# Binding a Roadblock/LAMTOR2 domain-containing protein

Target sequence: MAKTMSEKLDNLLMELRQSMDGIEGAAIVSTDGLLIAADLSPDMNEDNVTAMAAVMLALCERASKELNRGEFQQLLARTPNGYVAFSYIGKDAVLTLITDQSVKLGLLLIKLRQYSKQLEELLVGSA

Starting binder: SLLEKLFSEKGNAVEIYEDEEDPNYVFFILRYKGRLIVRVKVPLKEAEELKEEIKEKIEEAKKKGWSEQKAMKALLKKILERGEN

Co-folded model of the target and the binder:
Amino acid sequence: MAKTMSEKLDNLLMELRQSMDGIEGAAIVSTDGLLIAADLSPDMNEDNVTAMAAVMLALCERASKELNRGEFQQLLARTPNGYVAFSYIGKDAVLTLITDQSVKLGLLLIKLRQYSKQLEELLVGSA
Amino acid sequence: SLLEKLFSEKGNAVEIYEDEEDPNYVFFILRYKGRLIVRVKVPLKEAEELKEEIKEKIEEAKKKGWSEQKAMKALLKKILERGEN
């Protein structure tokens, strides 16, 4: 029996969280804030995650275009308690990761790009 | 090719397309605020049931006064639970 899209998305998020220590939550959100899938800790509110992702991405898209940097791809916010990171899945969705301080930044960015590509294939097919 | 628009309003839509490569499947797509969110393959034998579930959820959302986002999240969930992509 083939796995549903929901099951495939949930499995990829779980795999991503297990792929490196320090990932505390993962979510897939449309650029306009529609939650597609999530694997978040109980203390993380889905509505807050989706709303914050939409706001941050809108600002980054505008900044990238107005400063002639091209299309926005990734955002990393560094905090005392870790990182909040966003990477585009295609053009219309975003992979969000919430981490503690222990993650290696280079590996985090590699994982974001790797899984964003796989997720694009699942959500809308290969481009 | 487009078979049907189950709903289309203000850039939000659920649409069904034929699978040109396999007549036993269709694609359900969901648009939110003009953006393509998902395109999922659904077995033809399940397509009519999913259509009715989506129509029922749209009616429930209208009856209960759900926000646009809550309604579209519920429709997306229905599609993702049936898709095999």
């Amino acid at each position: 029996m083939a796995k549903t899209m929901s099951e495939k998305l949930d499995n990829l998020l779980m795999e991503l969280r297990q792929s490196m220590d320090g990932i505390e939550g993962a979510a897939i959100v449309s650029t306009d804030g529609l939650l597609i899938a999530a694997d978040l800790s109980p203390d993380m509110n889905e509505d807050n995650v989706t709303a914050m992702a939409a706001v941050m991405l809108a600002l980054c898209e505008r900044a990238s275009k107005e400063l002639n940097r091209g299309e926005f791809q990734q955002l990393l916010a560094r905090t005392p308690n870790g990182y909040v990171a966003f990477s585009y899945i295609g053009k219309d969705a975003v992979l969000t990761l919430i981490t503690d301080q222990s993650v290696k930044l280079g590996l985090l960015l590699i994982k974001l790009r790797q899984y964003s590509k796989q997720l694009e294939e699942l959500l809308v097919g290969s481009a | 090719s487009l078979l049907e628009k189950l709903f289309s309003e203000k850039g939000n839509a659920v649409e069904i397309y034929e699978d040109e490569e396999d007549p036993n499947y269709v694609f359900f797509i969901l648009r939110y605020k003009g953006r393509l969110i998902v395109r999922v393959k659904v077995p033809l034998k399940e397509a009519e049931e999913l259509k009715e579930e989506i129509k029922e959820k749209i009616e429930e959302a209208k009856k209960k006064g759900w926000s646009e986002q809550k309604a579209m999240k519920a429709l997306l969930k229905k599609i993702l639970e049936r898709g095999e992509n």

All structures and binding outcomes here are computer predictions, not measurements.

## The binder's hairpin loop and second helix

Q: Binder Lys33, in the loop between the third and fourth strands, rests against target Asp32. Is Lys33Ile likely to make the binder stickier?

A: No, likely less sticky, and the complex can no longer be modelled reliably. An exposed acid is probably better company for lysine than for a greasy, branched side chain. The starting design remains the running best.

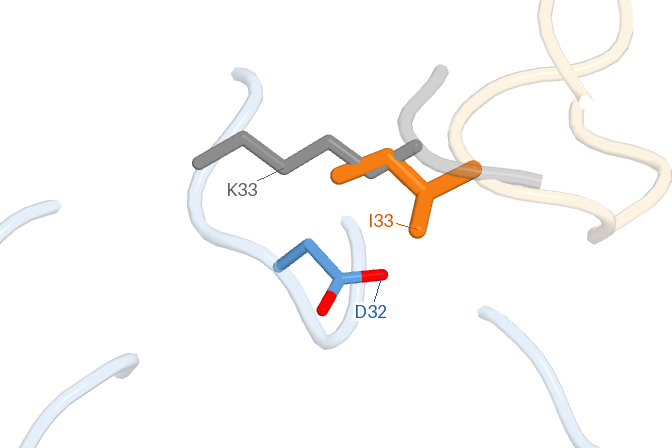
Lys33Ile beside target Asp32, with the old side chain gray, the new one orange and target residues blue. In every panel, a dashed line is a polar contact in that particular model; the description keeps to bonds found in a majority of the models.

Q: On the binder's second helix, Lys73 touches target Leu35 and forms a salt bridge with Glu46. Leu80 contacts target Met5, Ser6 and Leu9, while Glu81 grazes Thr4 and Ser6. Should I worry about combining Lys73Phe, Leu80Phe and Glu81Gln?

A: Yes, binding is predicted to worsen sharply, and no dependable pose emerges. Lost charge pairing or aromatic crowding could be responsible, but this step cannot separate the substitutions. All are dropped.

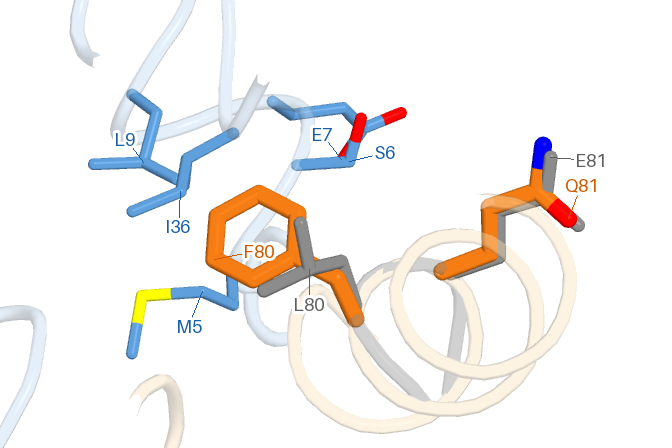
Leu80Phe and Glu81Gln, laid onto the earlier pose, near target Met5, Ser6, Glu7, Leu9 and Ile36.

Q: Binder Tyr32 lies against target Asp32 and Leu34, binder Ile37 against Ile36, and binder Leu80 against Met5, Ser6 and Leu9. What do Tyr32Phe, Ile37Val and Leu80Val do to binding?

A: They impair predicted binding and are discarded. Phe32 keeps tyrosine's partners, Val37 adds target Ser30 and Leu34, and Val80 loses Leu9. Elsewhere, binder Val38 gains target Met5, while binder Asn85 loses Met5 and its hydrogen bond to Leu122. Smaller side chains may seat the binder differently, though none can be singled out.

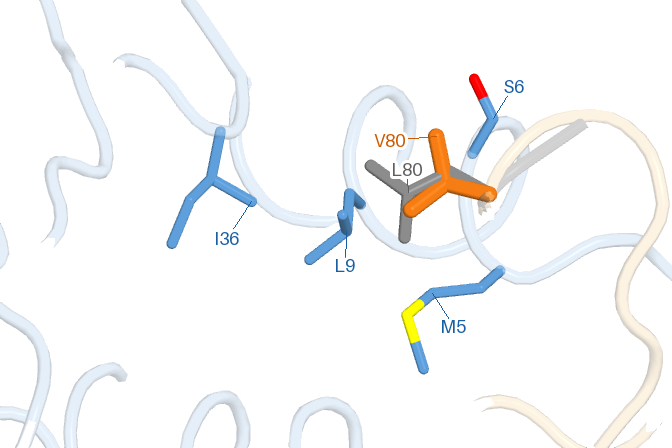
Leu80Val with target Met5, Ser6, Leu9 and Ile36.

Q: Besides touching target Met5, Ser6 and Leu9, binder Leu80 shares a backbone hydrogen bond with Ser6. How does Leu80Met look?

A: Unremarkable, with predicted binding about the same. Methionine trades target Leu9 for Ile36 and adds a backbone hydrogen bond with Met5. The gains and losses may cancel, and the running best keeps leucine.

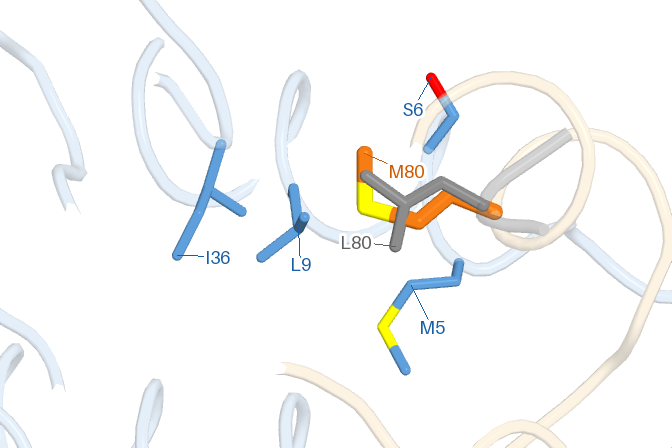
Leu80Met with target Met5, Ser6, Leu9 and Ile36.

## The binder's fourth strand and tail

Q: Binder Ile37, on the fourth strand, nestles against target Ile36. Is Ile37Met likely to make the binder stickier?

A: No, likely less sticky, with an uncertain binding position. Isoleucine is compact and branches near the backbone, which suits a strand. Methionine is also hydrophobic but may be too long and flexible here, so Ile37 stays.

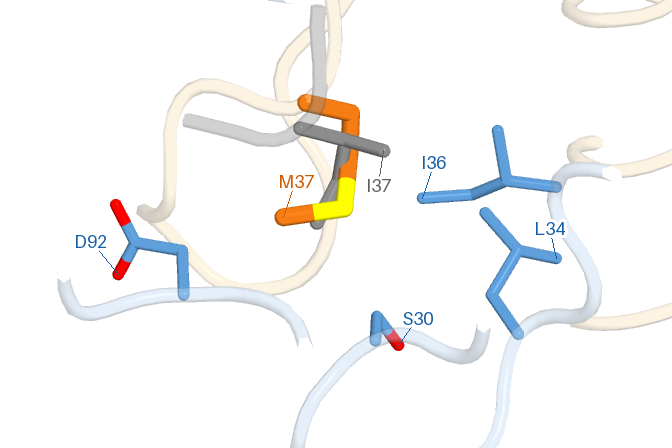
Ile37Met among target Ser30, Leu34, Ile36 and Asp92.

Q: Ile37Phe puts a ring at that same contact with target Ile36. Is that cause for concern?

A: Yes, predicted binding falls steeply, and the model finds no convincing complex. Taken with methionine, this suggests that the site has limited room and that hydrophobicity alone is not enough. Isoleucine is retained.

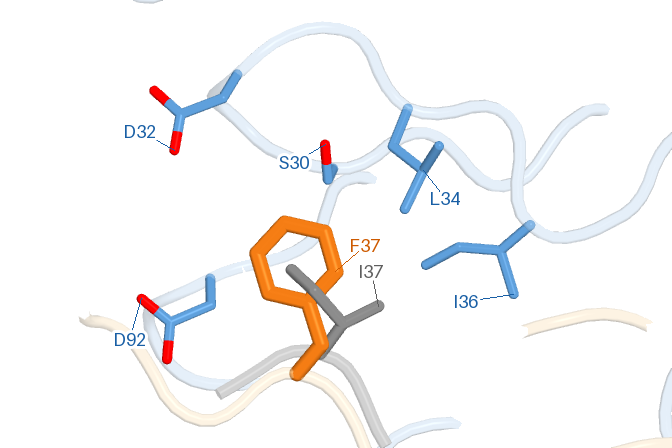
Ile37Phe among target Ser30, Asp32, Leu34, Ile36 and Asp92.

Q: Asn85, the binder's last residue, touches target Met5 and makes hydrogen bonds with Lys8 and the Leu122 backbone. Can you explain what Asn85Val does?

A: It leaves predicted binding essentially unchanged. Valine lies against target Met5, Lys8 and Leu122 and pairs its backbone with Lys3, while binder Leu80 gains a backbone bond with Met5. These contacts seem an even trade for the old ones, and the running best keeps Asn85.

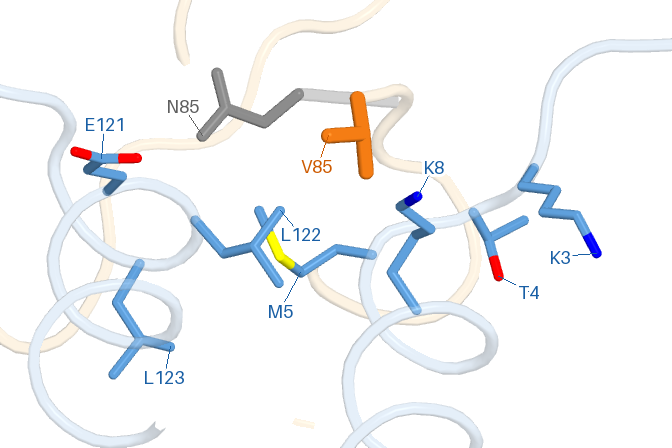
Asn85Val near target Lys3, Met5, Lys8 and Leu122.

Q: Binder Arg35 forms salt bridges with target Asp32 and Asp92 and hydrogen bonds with Thr31 and the Lys91 backbone. Binder Tyr32 covers target Asp32 and Leu34, and binder Leu80 meets Met5, Ser6 and Leu9. How do Tyr32Lys, Arg35Phe and Leu80Ala look together?

A: Very poor: predicted binding deteriorates badly, leaving no trustworthy pose. The set removes nonpolar surface at two sites and puts a ring among acids. Any of these could matter, and none is kept.

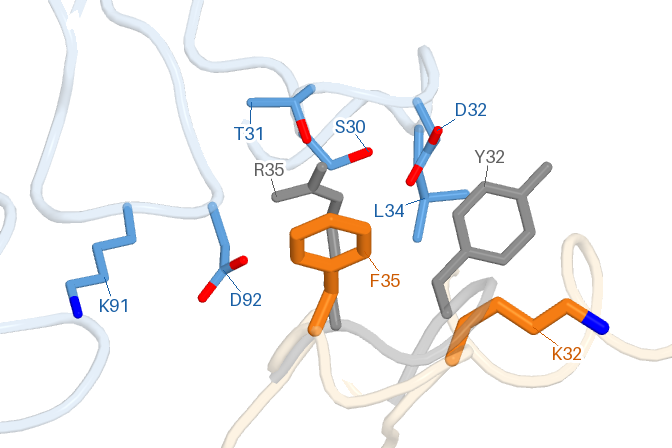
Arg35Phe and Tyr32Lys, laid onto the earlier pose, near target Thr31, Asp32, Leu34, Lys91 and Asp92.

Q: Binder Arg39 shares a backbone hydrogen bond with target Leu123. Is Arg39Tyr likely to make the binder stickier?

A: No, likely less sticky, and the binder's placement becomes unclear. Tyrosine could in principle make the same backbone bond, so the contacts do not explain this result. Arg39 stays.

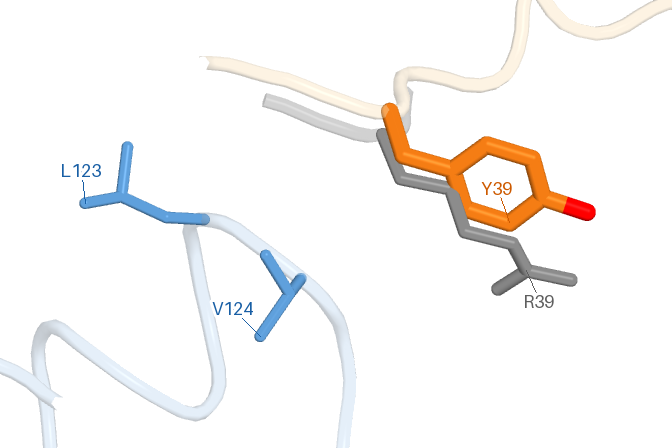
Arg39Tyr beside target Leu123 and Val124.

## Around the target's Leu34, Glu46 and Asp92

Q: Binder Leu30 only brushes target Leu34, binder Val38 skims Leu123 and Val124, and binder Gln69 hydrogen-bonds to the Gly33 backbone. Should I be uneasy about Leu30Tyr, Val38Ile and Gln69Arg?

A: Yes, binding is predicted to worsen, without a reliable pose. Each substitution adds bulk, so crowding is plausible, but the cause cannot be assigned to one. The running best is unchanged.

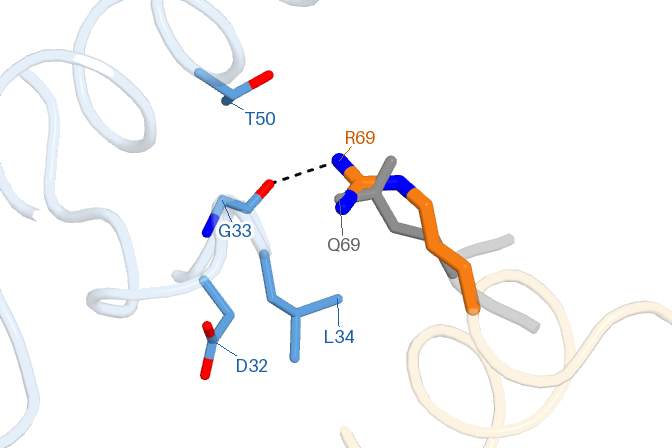
Gln69Arg near target Asp32, Gly33, Leu34 and Thr50.

Q: Binder Lys73 leans on target Leu35 and pairs its charge with Glu46. What does Lys73Phe do by itself?

A: It severely impairs predicted binding, and no credible complex forms in the model. Phenylalanine cannot pair with the acid, and its rigid ring may fit poorly. This substitution, again discarded, could account for step 2 without help from the others.

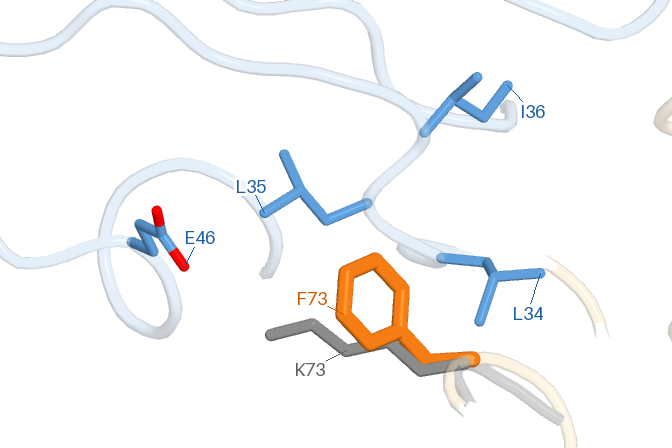
Lys73Phe, laid onto the earlier pose, near target Leu34, Leu35, Ile36 and Glu46.

Q: Binder Arg35 sits in a polar network with target Thr31, Asp32, Lys91 and Asp92. How does Arg35Gly look?

A: Promising: predicted binding improves, and this becomes the running best. Glycine makes only faint contact with target Asp92, but the backbone of neighbouring binder Leu36 now hydrogen-bonds to that acid. Removing the long side chain may let the strand settle more favorably. Exposed salt bridges can be worth less than they appear, because they compete with water.

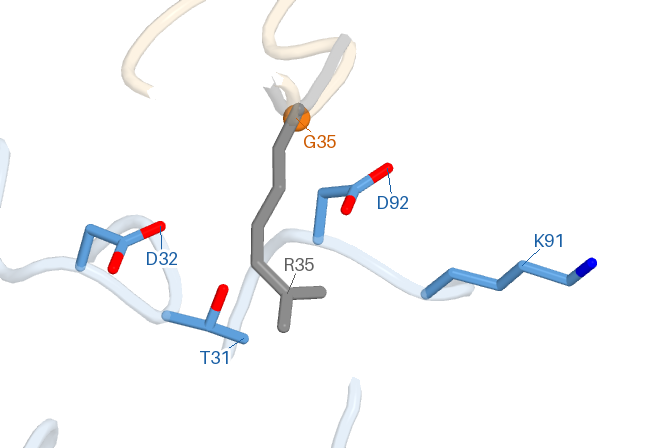
Arg35Gly near target Thr31, Asp32, Lys91 and Asp92.

Q: Binder Phe7, on the first strand, has no lasting contact with the target. Is Phe7Tyr likely to make the binder stickier?

A: No, likely unchanged. Tyrosine also stays clear of the target, so its hydroxyl presumably has nothing to offer the interface. The running best keeps Phe7.

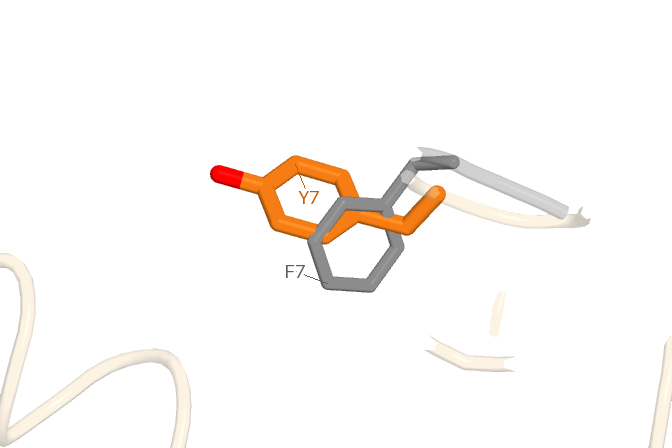
Phe7Tyr, with no target residue close enough to be drawn.

Q: Binder Lys33 touches target Asp32, and binder Met72 touches Leu34. Binder Leu36 rests on target Val124 while its backbone bonds to Asp92. Should I worry about Lys33Met, Leu36Tyr and Met72Ala?

A: Yes, binding is predicted to worsen greatly, and the pose becomes unreliable. Losing Lys33 echoes step 1, but a ring at position 36 or a cavity at 72 could also contribute. None is carried forward.

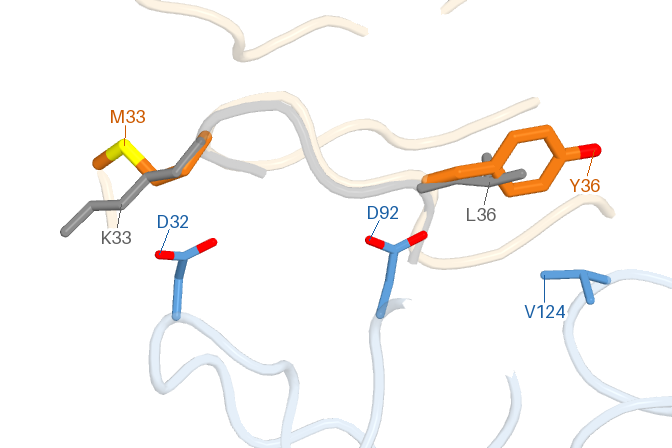
Leu36Tyr and Lys33Met near target Asp32, Asp92 and Val124.

## The target's chain ends and its Asp32 loop

Q: Binder Asp19 makes no steady target contact, and binder Leu80 meets Met5, Ser6 and Leu9. Binder Asn85 now touches target Met5 and Leu122 and hydrogen-bonds with Lys8, Glu121 and Leu122. What do Asp19Asn, Leu80Met and Asn85Val do together?

A: They greatly enhance predicted binding, and all join Gly35 in the running best. Asn19 remains away from the target. Met80 contacts target Met5 and Ile36, keeping backbone bonds with Met5 and Ser6. Val85 lies against target Met5, Lys8 and Leu122 and pairs its backbone with Lys3. Met80 and Val85 each made little difference alone, so they may cooperate or depend on Gly35 or Asn19. This step cannot tell which.

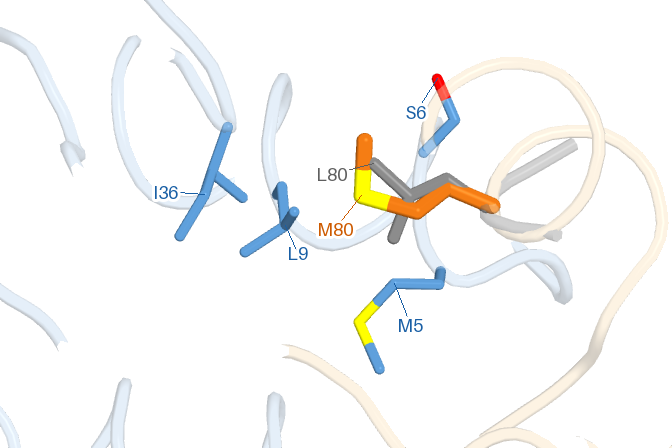
Leu80Met with target Met5, Ser6, Leu9 and Ile36.

Q: Binder Gly83, in the tail, shares a backbone hydrogen bond with target Met5. How does Gly83Gln look?

A: Very poor, with a large predicted loss, so glycine stays. Glutamine loses that bond and only skims target Ala2, Lys3 and Thr4. Binder Glu84 gains a backbone bond with target Lys3 and a salt bridge with Lys8, but binder Val85 comes away from Met5, Lys8 and Leu122. The tail probably needs glycine's small size or backbone freedom to lie in place.

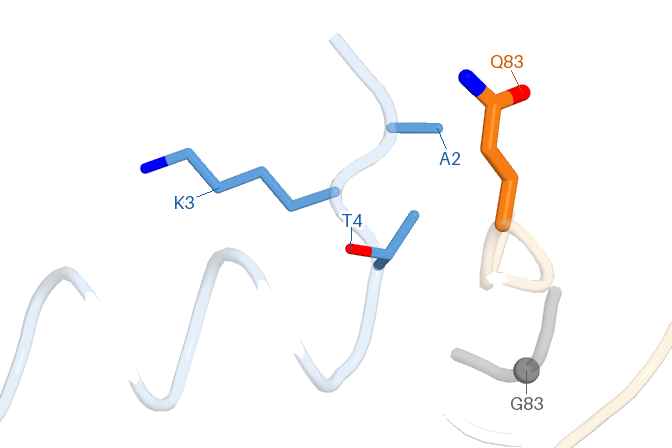
Gly83Gln, with the old binder laid onto the new pose, near target Ala2, Lys3 and Thr4.

Q: Binder Leu36 engages target Asp92 and Val124, while binder Arg39 and Gly83 make backbone bonds with target Leu123 and Met5, respectively. Are Leu36Ile, Arg39Val and Gly83Ser likely to make the binder stickier?

A: No, likely far less sticky, and all are dropped. Ile36 retains only marginal contact, while Val39 keeps its backbone bond and adds target Val124. Ser83 loses the Met5 bond, and binder Val85 again leaves its patch. The resemblance to step 16 points toward position 83, though the strand substitutions may share the cost.

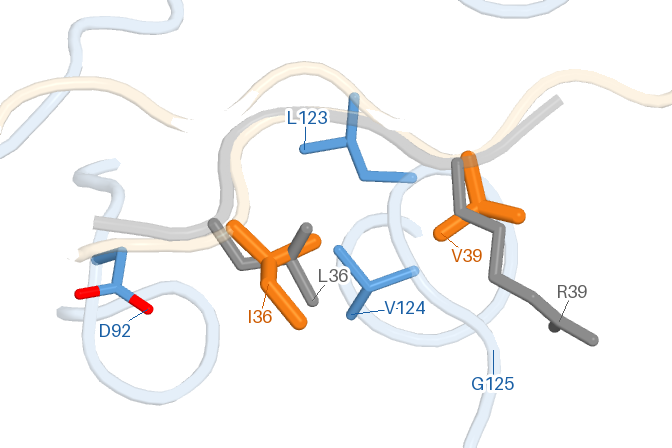
Arg39Val and Leu36Ile near target Asp92, Leu123, Val124 and Gly125.

Q: Binder Tyr32 lies across target Asp32 and Leu34. Is Tyr32Glu something to worry about?

A: Yes, binding is predicted to worsen. Glutamate keeps both contacts and hydrogen-bonds to target Ser30, and binder Lys33 gains a salt bridge with target Asp32. However, the new negative charge sits close to that same acid. Repulsion and loss of the ring probably outweigh the gains, so Tyr32 stays.

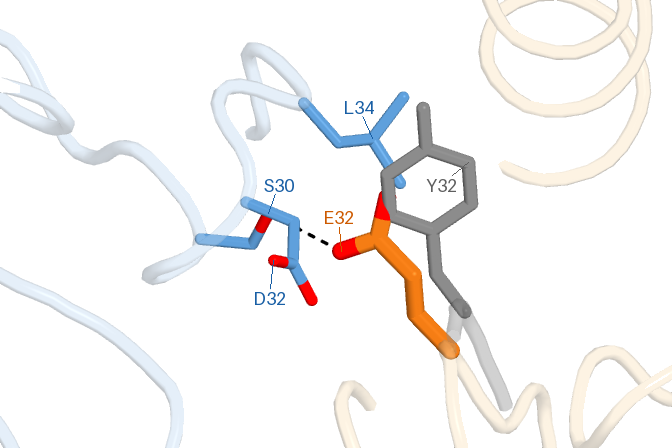
Tyr32Glu near target Ser30, Asp32 and Leu34.

Q: Binder Met80 touches target Met5 and Ile36 and has backbone bonds with Met5 and Ser6. What does the reversal Met80Leu do?

A: It strongly impairs predicted binding, so methionine stays. Leucine regains target Ser6 and Leu9 contact, and binder Val38 picks up Leu123, but position 80 loses Ile36 and the backbone bond with Met5. Methionine's reach and flexibility seem to suit this tail arrangement. Since the two residues fared alike in step 4, its advantage depends on the rest of the binder.

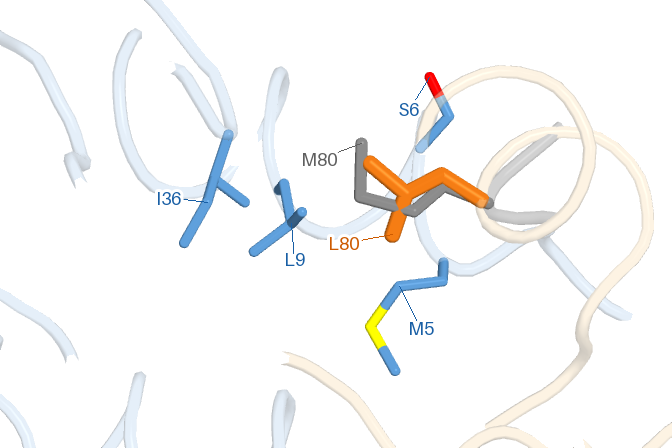
Met80Leu with target Met5, Ser6, Leu9 and Ile36.

## The whole interface

The overall best comes from step 15 and carries Asp19Asn, Arg35Gly, Leu80Met and Asn85Val. It is predicted to bind far better than the start, with a confidently modelled interface.

Final binder: SLLEKLFSEKGNAVEIYENEEDPNYVFFILRYKGGLIVRVKVPLKEAEELKEEIKEKIEEAKKKGWSEQKAMKALLKKIMERGEV

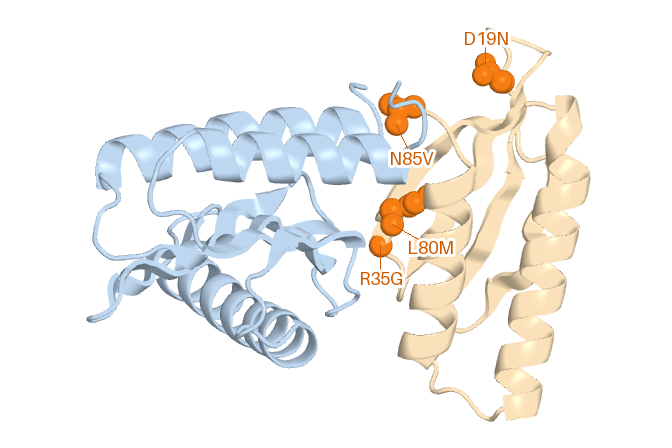
The final complex, with the target pale blue, the binder pale orange and side chains that differ from the start as orange spheres.

The predictions favor nonpolar cover for target Met5, Leu34 and Ile36, supported by backbone hydrogen bonds. Binder Val38, Val40, Met80 and Val85 gather around target Met5, while binder Tyr32, Ile37 and Leu76 cover Leu34 and Ile36. Backbone bonds link binder Leu36 to target Asp92, Arg39 to Leu123, and Met80, Gly83 and Val85 to the target's N-terminal stretch. Binder Gln69 adds a hydrogen bond to target Gly33.

Preferred side chains are compact isoleucine at binder position 37, glycine at 35 and 83, and methionine at 80 in the company of Val85. Near target Asp32, the predictions favor binder Tyr32 and Lys33 over an acid at 32 or isoleucine at 33. They argue against larger residues at 37, any side chain that displaces the tail at 83, tyrosine at 39 and phenylalanine at 73, although Lys73's salt bridge is not among the final steady contacts.